Antibody Fv design against sporulation protein YabP

The target is sporulation protein YabP from Eubacteriales: MLQESSRPVTAHKLEMQNRNHVDLTGITEVVSFDNKEIELETIEGAVRFAGEDLHVKRLTLEKGEVELEGRICEIIYHESRKEKTAGGVLSRLFG

The starting Fv, with each chain numbered sequentially, is: VH: QITLKESGPTLVKPTQTLTLTCTVSGFSLTYYFVHWIRQPPGKALEWLGVIFGRGNTNYNAAFMSRLTITKDNSKNQVVLTMNNMDPVDTATYYCARQGDETLAFDYWGQGTLVTVSS VL: DIQMTQSPSSLSASVGDRVTITCKASQDISDDLAWYQQKPGKAPKLLIYDATSRETGVPDRFSGSGYGTDFTFTISSLQPEDIATYFCQQYYSSSWTFGQGTKLEIK

Backbone model:
Amino acid sequence: MLQESSRPVTAHKLEMQNRNHVDLTGITEVVSFDNKEIELETIEGAVRFAGEDLHVKRLTLEKGEVELEGRICEIIYHESRKEKTAGGVLSRLFG
Amino acid sequence: QITLKESGPTLVKPTQTLTLTCTVSGFSLTYYFVHWIRQPPGKALEWLGVIFGRGNTNYNAAFMSRLTITKDNSKNQVVLTMNNMDPVDTATYYCARQGDETLAFDYWGQGTLVTVSS
Amino acid sequence: DIQMTQSPSSLSASVGDRVTITCKASQDISDDLAWYQQKPGKAPKLLIYDATSRETGVPDRFSGSGYGTDFTFTISSLQPEDIATYFCQQYYSSSWTFGQGTKLEIK
Repeated sequence: MLQESSRPVTAHKLEMQNRNHVDLTGITEVVSFDNKEIELETIEGAVRFAGEDLHVKRLTLEKGEVELEGRICEIIYHESRKEKTAGGVLSRLFG
Repeated sequence: QITLKESGPTLVKPTQTLTLTCTVSGFSLTYYFVHWIRQPPGKALEWLGVIFGRGNTNYNAAFMSRLTITKDNSKNQVVLTMNNMDPVDTATYYCARQGDETLAFDYWGQGTLVTVSS
Repeated sequence: DIQMTQSPSSLSASVGDRVTITCKASQDISDDLAWYQQKPGKAPKLLIYDATSRETGVPDRFSGSGYGTDFTFTISSLQPEDIATYFCQQYYSSSWTFGQGTKLEIK
């Protein structure tokens, strides 16, 4: 390549180990989390993790990095973007 | 360089609505989450809620029926609104930043004492 | 919610003493635990995060240990400026609960 500057990689990656540890890149936002569900926005769409004892271990949104732990039962990607929807916030805000 | 500062009324009457503003400097509200925590005089700290980068919130269940946290990234402000104040809500209110790489609170505002009395 | 129980609730010690404060979680929280120092009239200051990691600028006499449910905070040689209340806090779950605090006084 003509330049060696380390441009940020904009890739979304998901790496799971033993169904209890997930490393993610390309994360743009935390939508919600509790011990049964974590929802994140990524450059490739929203992703929802469902399971037990879910928690965020590490979070660096400026780098787009998230580390999750817990027992992962489901991983579902979906288009969840609702632009300019006033008053459309659904409550999943119980902690 | 990183700072948070709480501002708003210091005296509120029972049943009134409290509005507090946390003004931040030295970091982006897009990348760092701001929490509200309170401390009744002589008692333990109580977590109230958090607002995430794009404005989603999570609240302590004990307060969620009367608590709203909003923000304005262009003003570097996070706003706490708590309805139906009662004398037991007398406390010092803090805003705090969730740290990078960890979810501990690495920077705190100085706090503001809010007294609720007739 | 995850309950955080500190012990003792207050403690009196002499300069130079080793001080130990414990924090017990009502469930396994891994190492997602912080210790804060709060001096009278001031906001809390983060000392230890992830159970054992010292925050930048925190003196070496402060340390933390533990994993799971039982956590210990230690001041290896108490100094006069360490008069404060110390709190643990979990961030394993989305409820961010605090221990009730330990008030430390110098004899």

All structures and binding effects described here are computed predictions, and experiments might show something different.

The first trial is heavy E101->L, in CDR-H3. The glutamate rests against target R58, shares a backbone hydrogen bond with target L59 and forms a salt bridge with target K63. Predicted binding is essentially unchanged, so the starting design remains the incumbent, the best design so far. Leucine only grazes target K57 through T60, while heavy L103 gains contact with target F33. That gain may offset the lost polar contacts, or they may have been worth little.

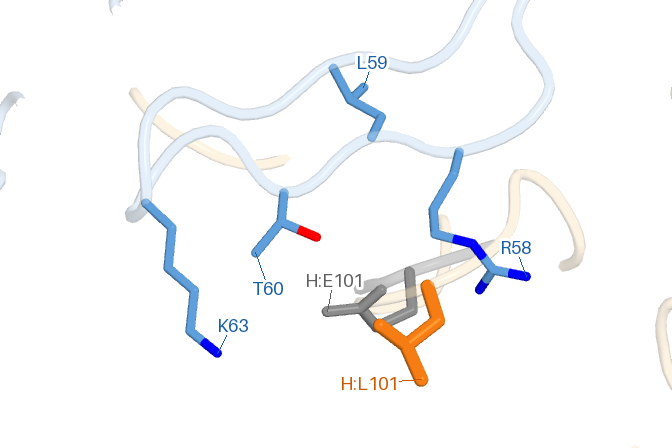
Heavy E101->L beside target R58, L59, T60 and K63, with the old side chain gray, the new one orange and target residues blue. In every panel, a dashed line is a polar contact in that particular model; the text counts only contacts that most of the models share.

Heavy E101->P replaces the same glutamate, with its links to target R58, L59 and K63. This design ranks better and becomes the incumbent. Proline gives up the salt bridge but keeps the R58 contact and the backbone bond to L59. Elsewhere, heavy N58 gains a hydrogen bond to the backbone of target F33, heavy D100 meets target T60, and light D50 pairs with target R58. Proline restricts its own backbone, so it may hold the loop in a shape that suits this target strand.

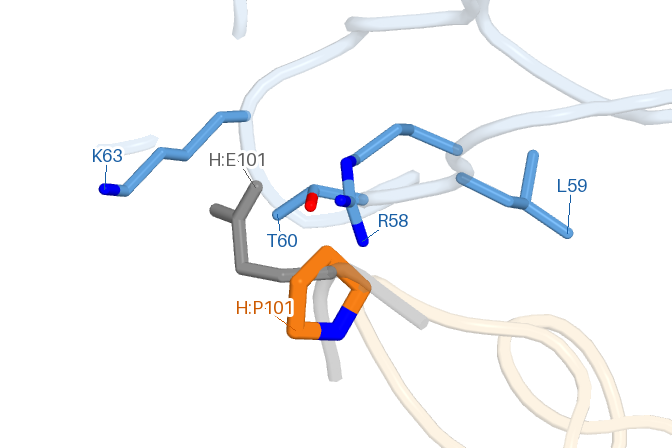
Heavy E101->P with target R58, L59, T60 and K63.

In CDR-L3, light S94->Y enlarges a serine that lies against target D34 in the incumbent. The ranking stays about level, and serine is retained. Tyrosine spreads over target F33, D34, N35 and H55, with hydrogen bonds to target N35 and the backbone of target V56, while heavy F52 loses touch with target V31. The cost of burying polar groups may cancel what the added contacts bring.

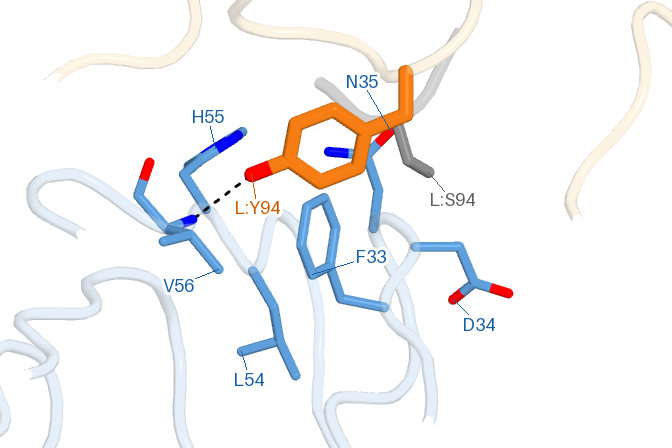
Light S94->Y among target F33, D34, N35, H55 and V56.

Heavy N56->V makes a CDR-H2 residue that touches target V31 nonpolar. There is no real change in predicted binding, and the mutation is dropped. Valine contacts both target V31 and S32. It is close to asparagine in size, which suggests that either kind of small side chain can cover this spot.

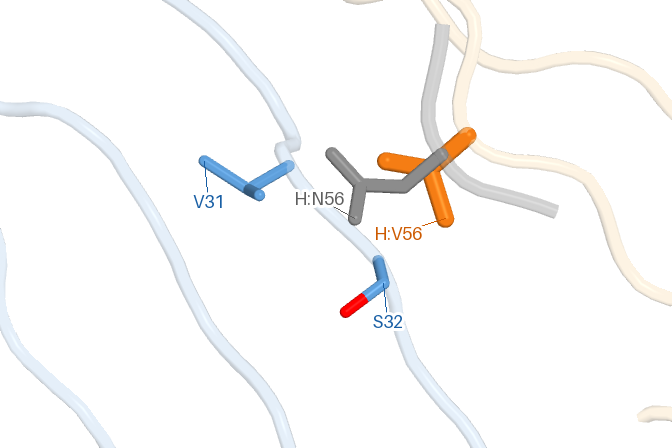
Heavy N56->V next to target V31 and S32.

Next is heavy F33->D, in CDR-H1, where the phenylalanine sits on a hydrophobic patch made of target V30, L59 and L61. The variant ranks far worse and is rejected. The prediction cannot place it reliably on the target, so its contacts are unknown. Aspartate probably fails because it removes a broad nonpolar surface and brings a charge that is costly to bury against valine and leucine.

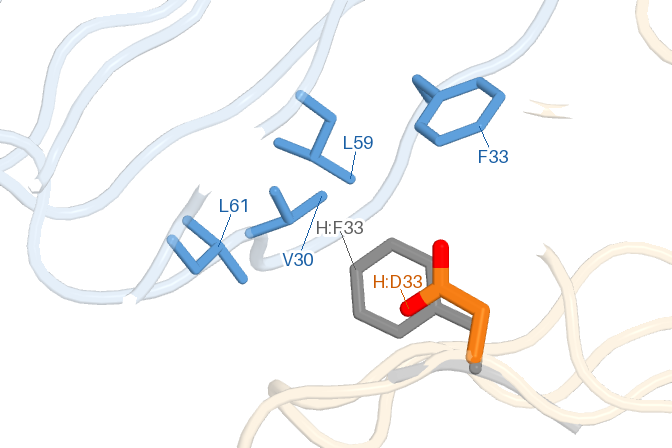
Heavy F33->D laid onto the incumbent's pose, with target V30, F33, L59 and L61.

Heavy G55->A adds a methyl group at a CDR-H2 position that makes no consistent contact with the target. Predicted binding is about the same, and glycine stays. Alanine does not engage the target either, so the loop seems to accept the extra group without profiting from it.

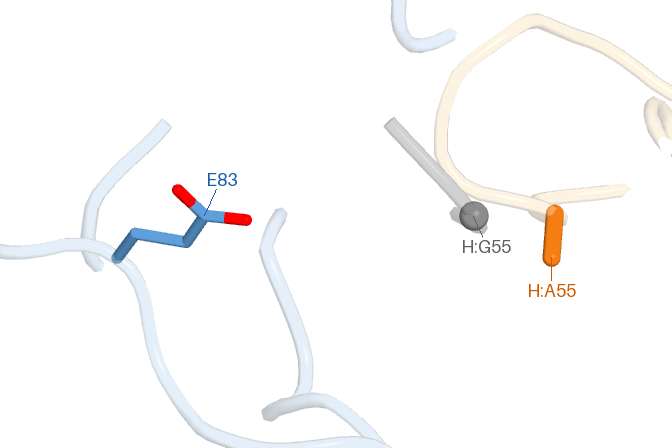
Heavy G55->A, shown with target E83.

Heavy F52->L changes a CDR-H2 ring that lies along target V31, S32 and F33. Predicted binding is improved, and the mutation joins heavy P101 in a new incumbent. Leucine keeps the contacts with target S32 and F33 but no longer reaches V31. The contacts alone do not explain the gain; perhaps the smaller side chain fits more easily against the strand while remaining hydrophobic.

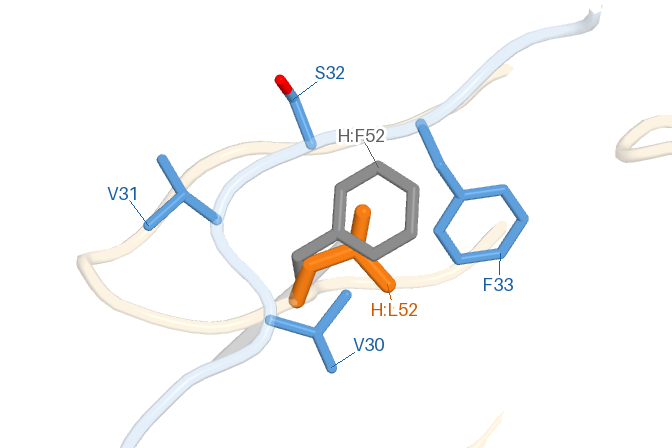
Heavy F52->L along target V30, V31, S32 and F33.

Heavy P101->F puts an aromatic side chain in place of the proline that touches target R58 and bonds to the backbone of target L59. It ranks far below the incumbent, which is kept. The backbone bond survives and light D32 gains a hydrogen bond to target H55, but the R58 contact goes. Heavy D100 also leaves target T60, and heavy G53 loses its backbone bond to target V30. A bulky residue without proline's constraint may shift the fit of more than one loop.

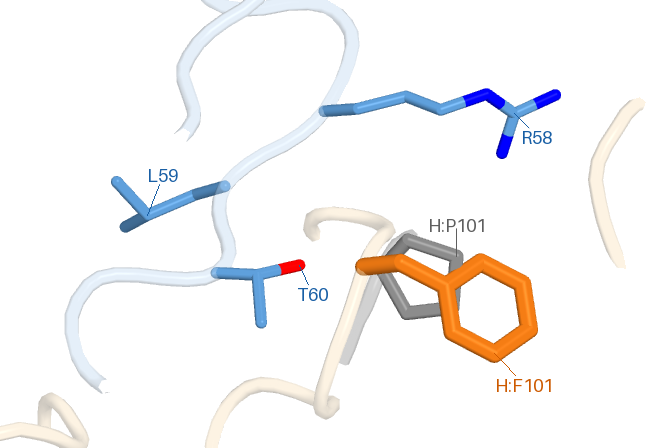
Heavy P101->F with target R58, L59 and T60.

Heavy P101->Q swaps the same proline, set against target R58 and L59, for a flexible polar residue. Predicted binding is greatly reduced, and proline stays. Glutamine only skims target K57 through T60. In CDR-H2, heavy L52, G53 and N56 lose their contacts with target S32, V30 and V31 respectively, although light Y92 gains a hydrogen bond to the backbone of target D53. The spread of these losses suggests that this position helps seat the heavy chain as a whole.

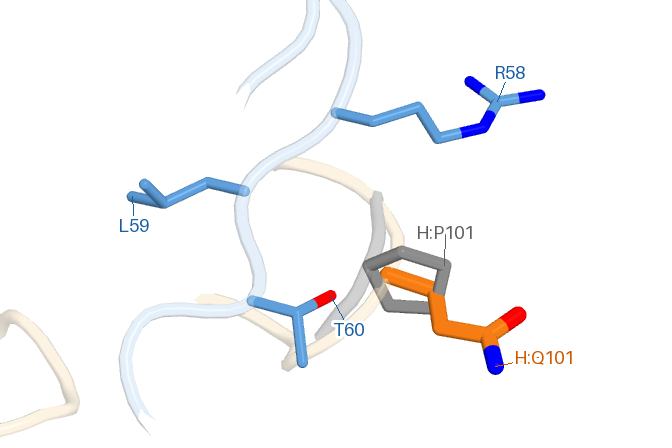
Heavy P101->Q with target R58, L59 and T60.

Heavy Y31->P alters a CDR-H1 tyrosine that covers target L61 and E62, both in a helix. The design ranks much worse and is set aside. Proline reaches only L61. Heavy G53, R54 and N56 lose contacts with target V30, E41 and V31 respectively, and heavy D100 comes near the like charge of target E62. New contacts, from heavy F33 to target F33 and from heavy L103 to target L59, do not compensate. Either the missing ring or proline's backbone restriction could be responsible.

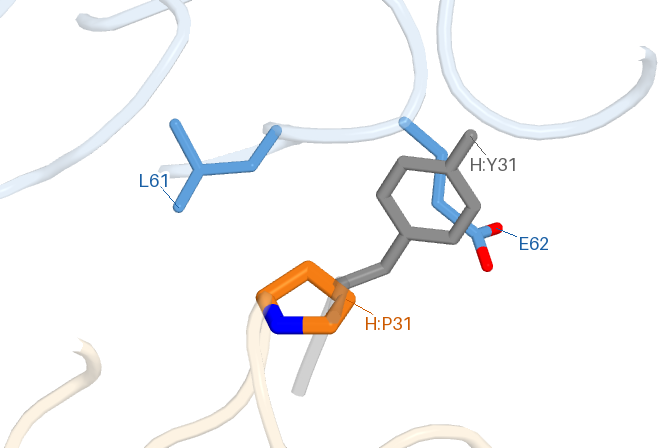
Heavy Y31->P beside target L61 and E62.

Heavy P101->E restores the starting residue, now alongside heavy L52, in place of the proline contacting target R58 and L59. The reversal ranks worse and is not adopted. Glutamate keeps the backbone bond, forms a salt bridge with target R58 and touches target T60, but heavy D100 and light D32 stop packing against target T60 and K57 respectively. This agrees with the earlier comparison and suggests that proline's shape is worth more here than a complementary charge.

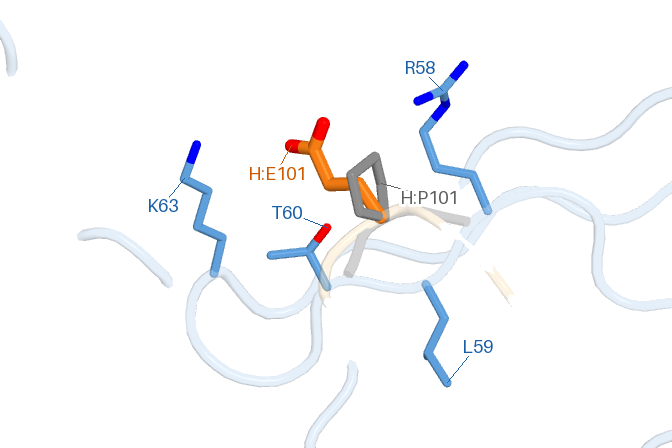
Heavy P101->E with target R58, L59, T60 and K63.

Light W96->I shrinks a CDR-L3 tryptophan that leans on target F33. Predicted binding holds roughly steady, and the incumbent keeps tryptophan. Isoleucine has no lasting contact with the target. The ring's contact therefore looks dispensable, possibly because other residues, including heavy L52, also cover target F33.

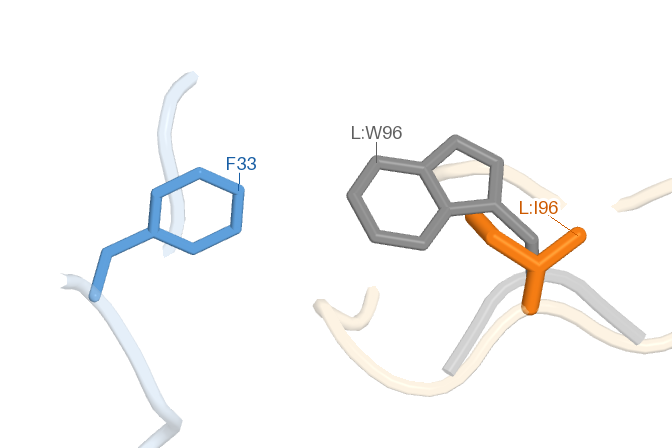
Light W96->I near target F33.

Heavy N58->V removes a CDR-H2 amide that hydrogen bonds to the backbone of target F33. The two designs rank about equally, so asparagine remains. The valine side chain cannot make that bond and only brushes the same residue. The bond may add little because water can satisfy the same groups when the proteins are apart.

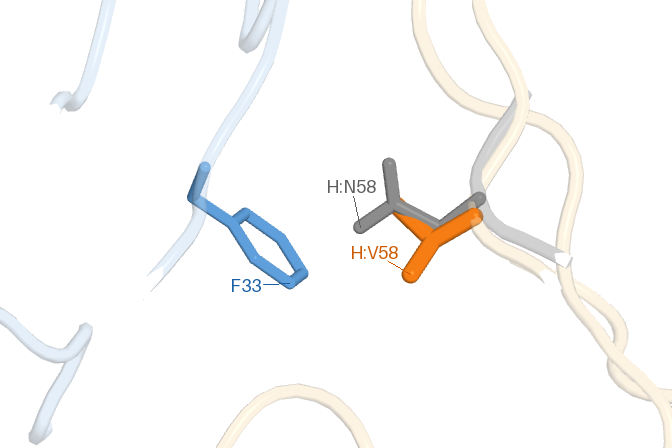
Heavy N58->V near target F33.

Heavy G53->T gives a branched side chain to the CDR-H2 glycine whose backbone bonds to that of target V30. Predicted binding is reduced, and glycine is kept. Threonine makes a hydrogen bond to target E29 and touches target L61, but the backbone bond disappears, as does the contact between heavy N56 and target V31. Glycine's small size and conformational freedom probably let the loop approach the strand closely.

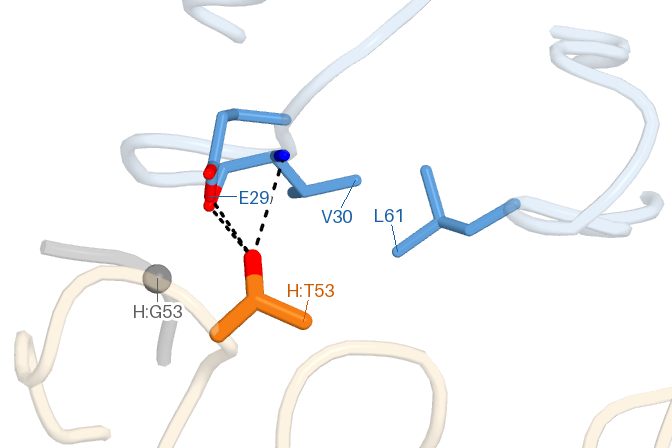
Heavy G53->T with target E29, V30 and L61.

In CDR-L1, light D31->Q neutralizes an aspartate that forms a salt bridge with target K57. The ranking hardly moves, and the mutation is not carried forward. Glutamine makes only marginal contact with the lysine. Neighboring light D32 also pairs with target K57 in the incumbent, which may make the charge on light D31 redundant.

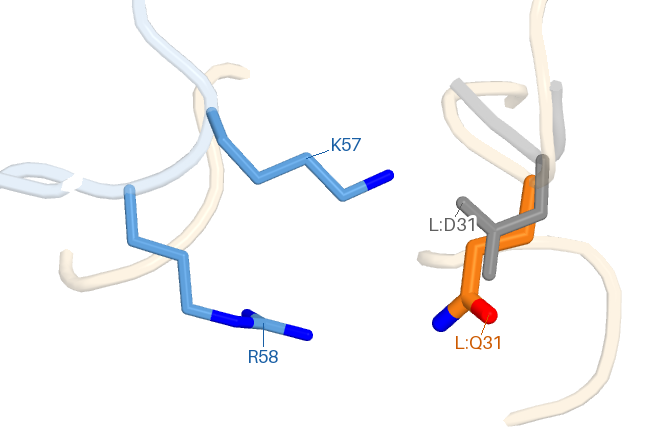
Light D31->Q beside target K57 and R58.

Heavy Q98->M replaces a CDR-H3 glutamine that only just reaches target L59. Predicted binding is effectively unchanged, and the incumbent stands. Methionine makes the same glancing contact, so its more hydrophobic side chain probably buries too little extra surface to matter.

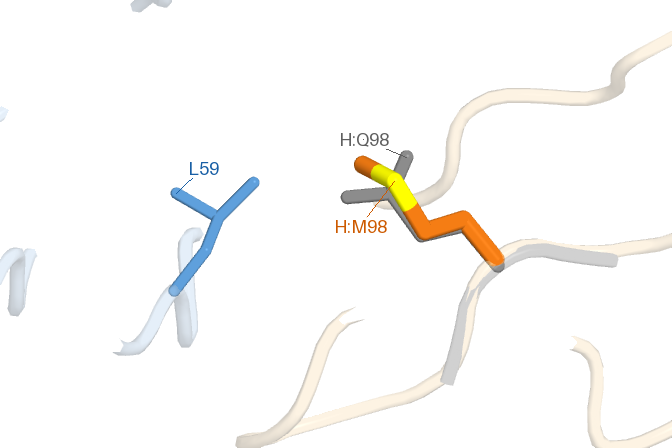
Heavy Q98->M near target L59.

The best design overall carries heavy F52->L + E101->P. It ranks far better than the start, and its interface is predicted with confidence. Its sequence is: VH: QITLKESGPTLVKPTQTLTLTCTVSGFSLTYYFVHWIRQPPGKALEWLGVILGRGNTNYNAAFMSRLTITKDNSKNQVVLTMNNMDPVDTATYYCARQGDPTLAFDYWGQGTLVTVSS VL: DIQMTQSPSSLSASVGDRVTITCKASQDISDDLAWYQQKPGKAPKLLIYDATSRETGVPDRFSGSGYGTDFTFTISSLQPEDIATYFCQQYYSSSWTFGQGTKLEIK

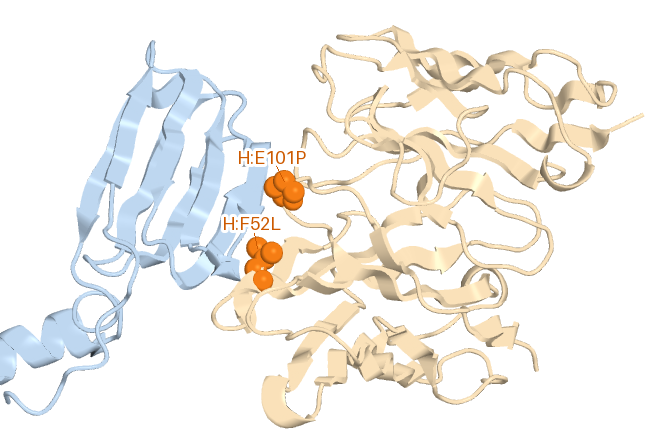
The whole final complex, with the target pale blue, the binder pale orange and the side chains of heavy L52 and P101 as orange spheres.

The predictions favor a binder that covers the hydrophobic patch of target V30, L59 and L61 and meets the target's strands backbone to backbone, at V30 and L59. The heavy chain appears to carry this interface. It does best with aromatic heavy F33 on the patch, heavy Y31 over target L61 and E62, and glycine at heavy 53, although each was compared with only one alternative. At heavy 101, compact, rigid proline is favored over long, charged or aromatic side chains. At heavy 52, leucine suits target S32 and F33 better than phenylalanine does.

The surrounding positions look more tolerant. Light D31 and D32 offer negative charge to target K57, and light W96 and heavy N58 contact target F33, yet replacing light D31, light W96 or heavy N58 singly leaves predicted binding about the same. Extra contacts from light 94 or heavy 56 bring no clear gain. The changes to avoid, according to the predictions, are a negative charge on the hydrophobic patch, proline at heavy 31, a branched side chain at heavy 53, and giving up proline at heavy 101, even in exchange for a salt bridge.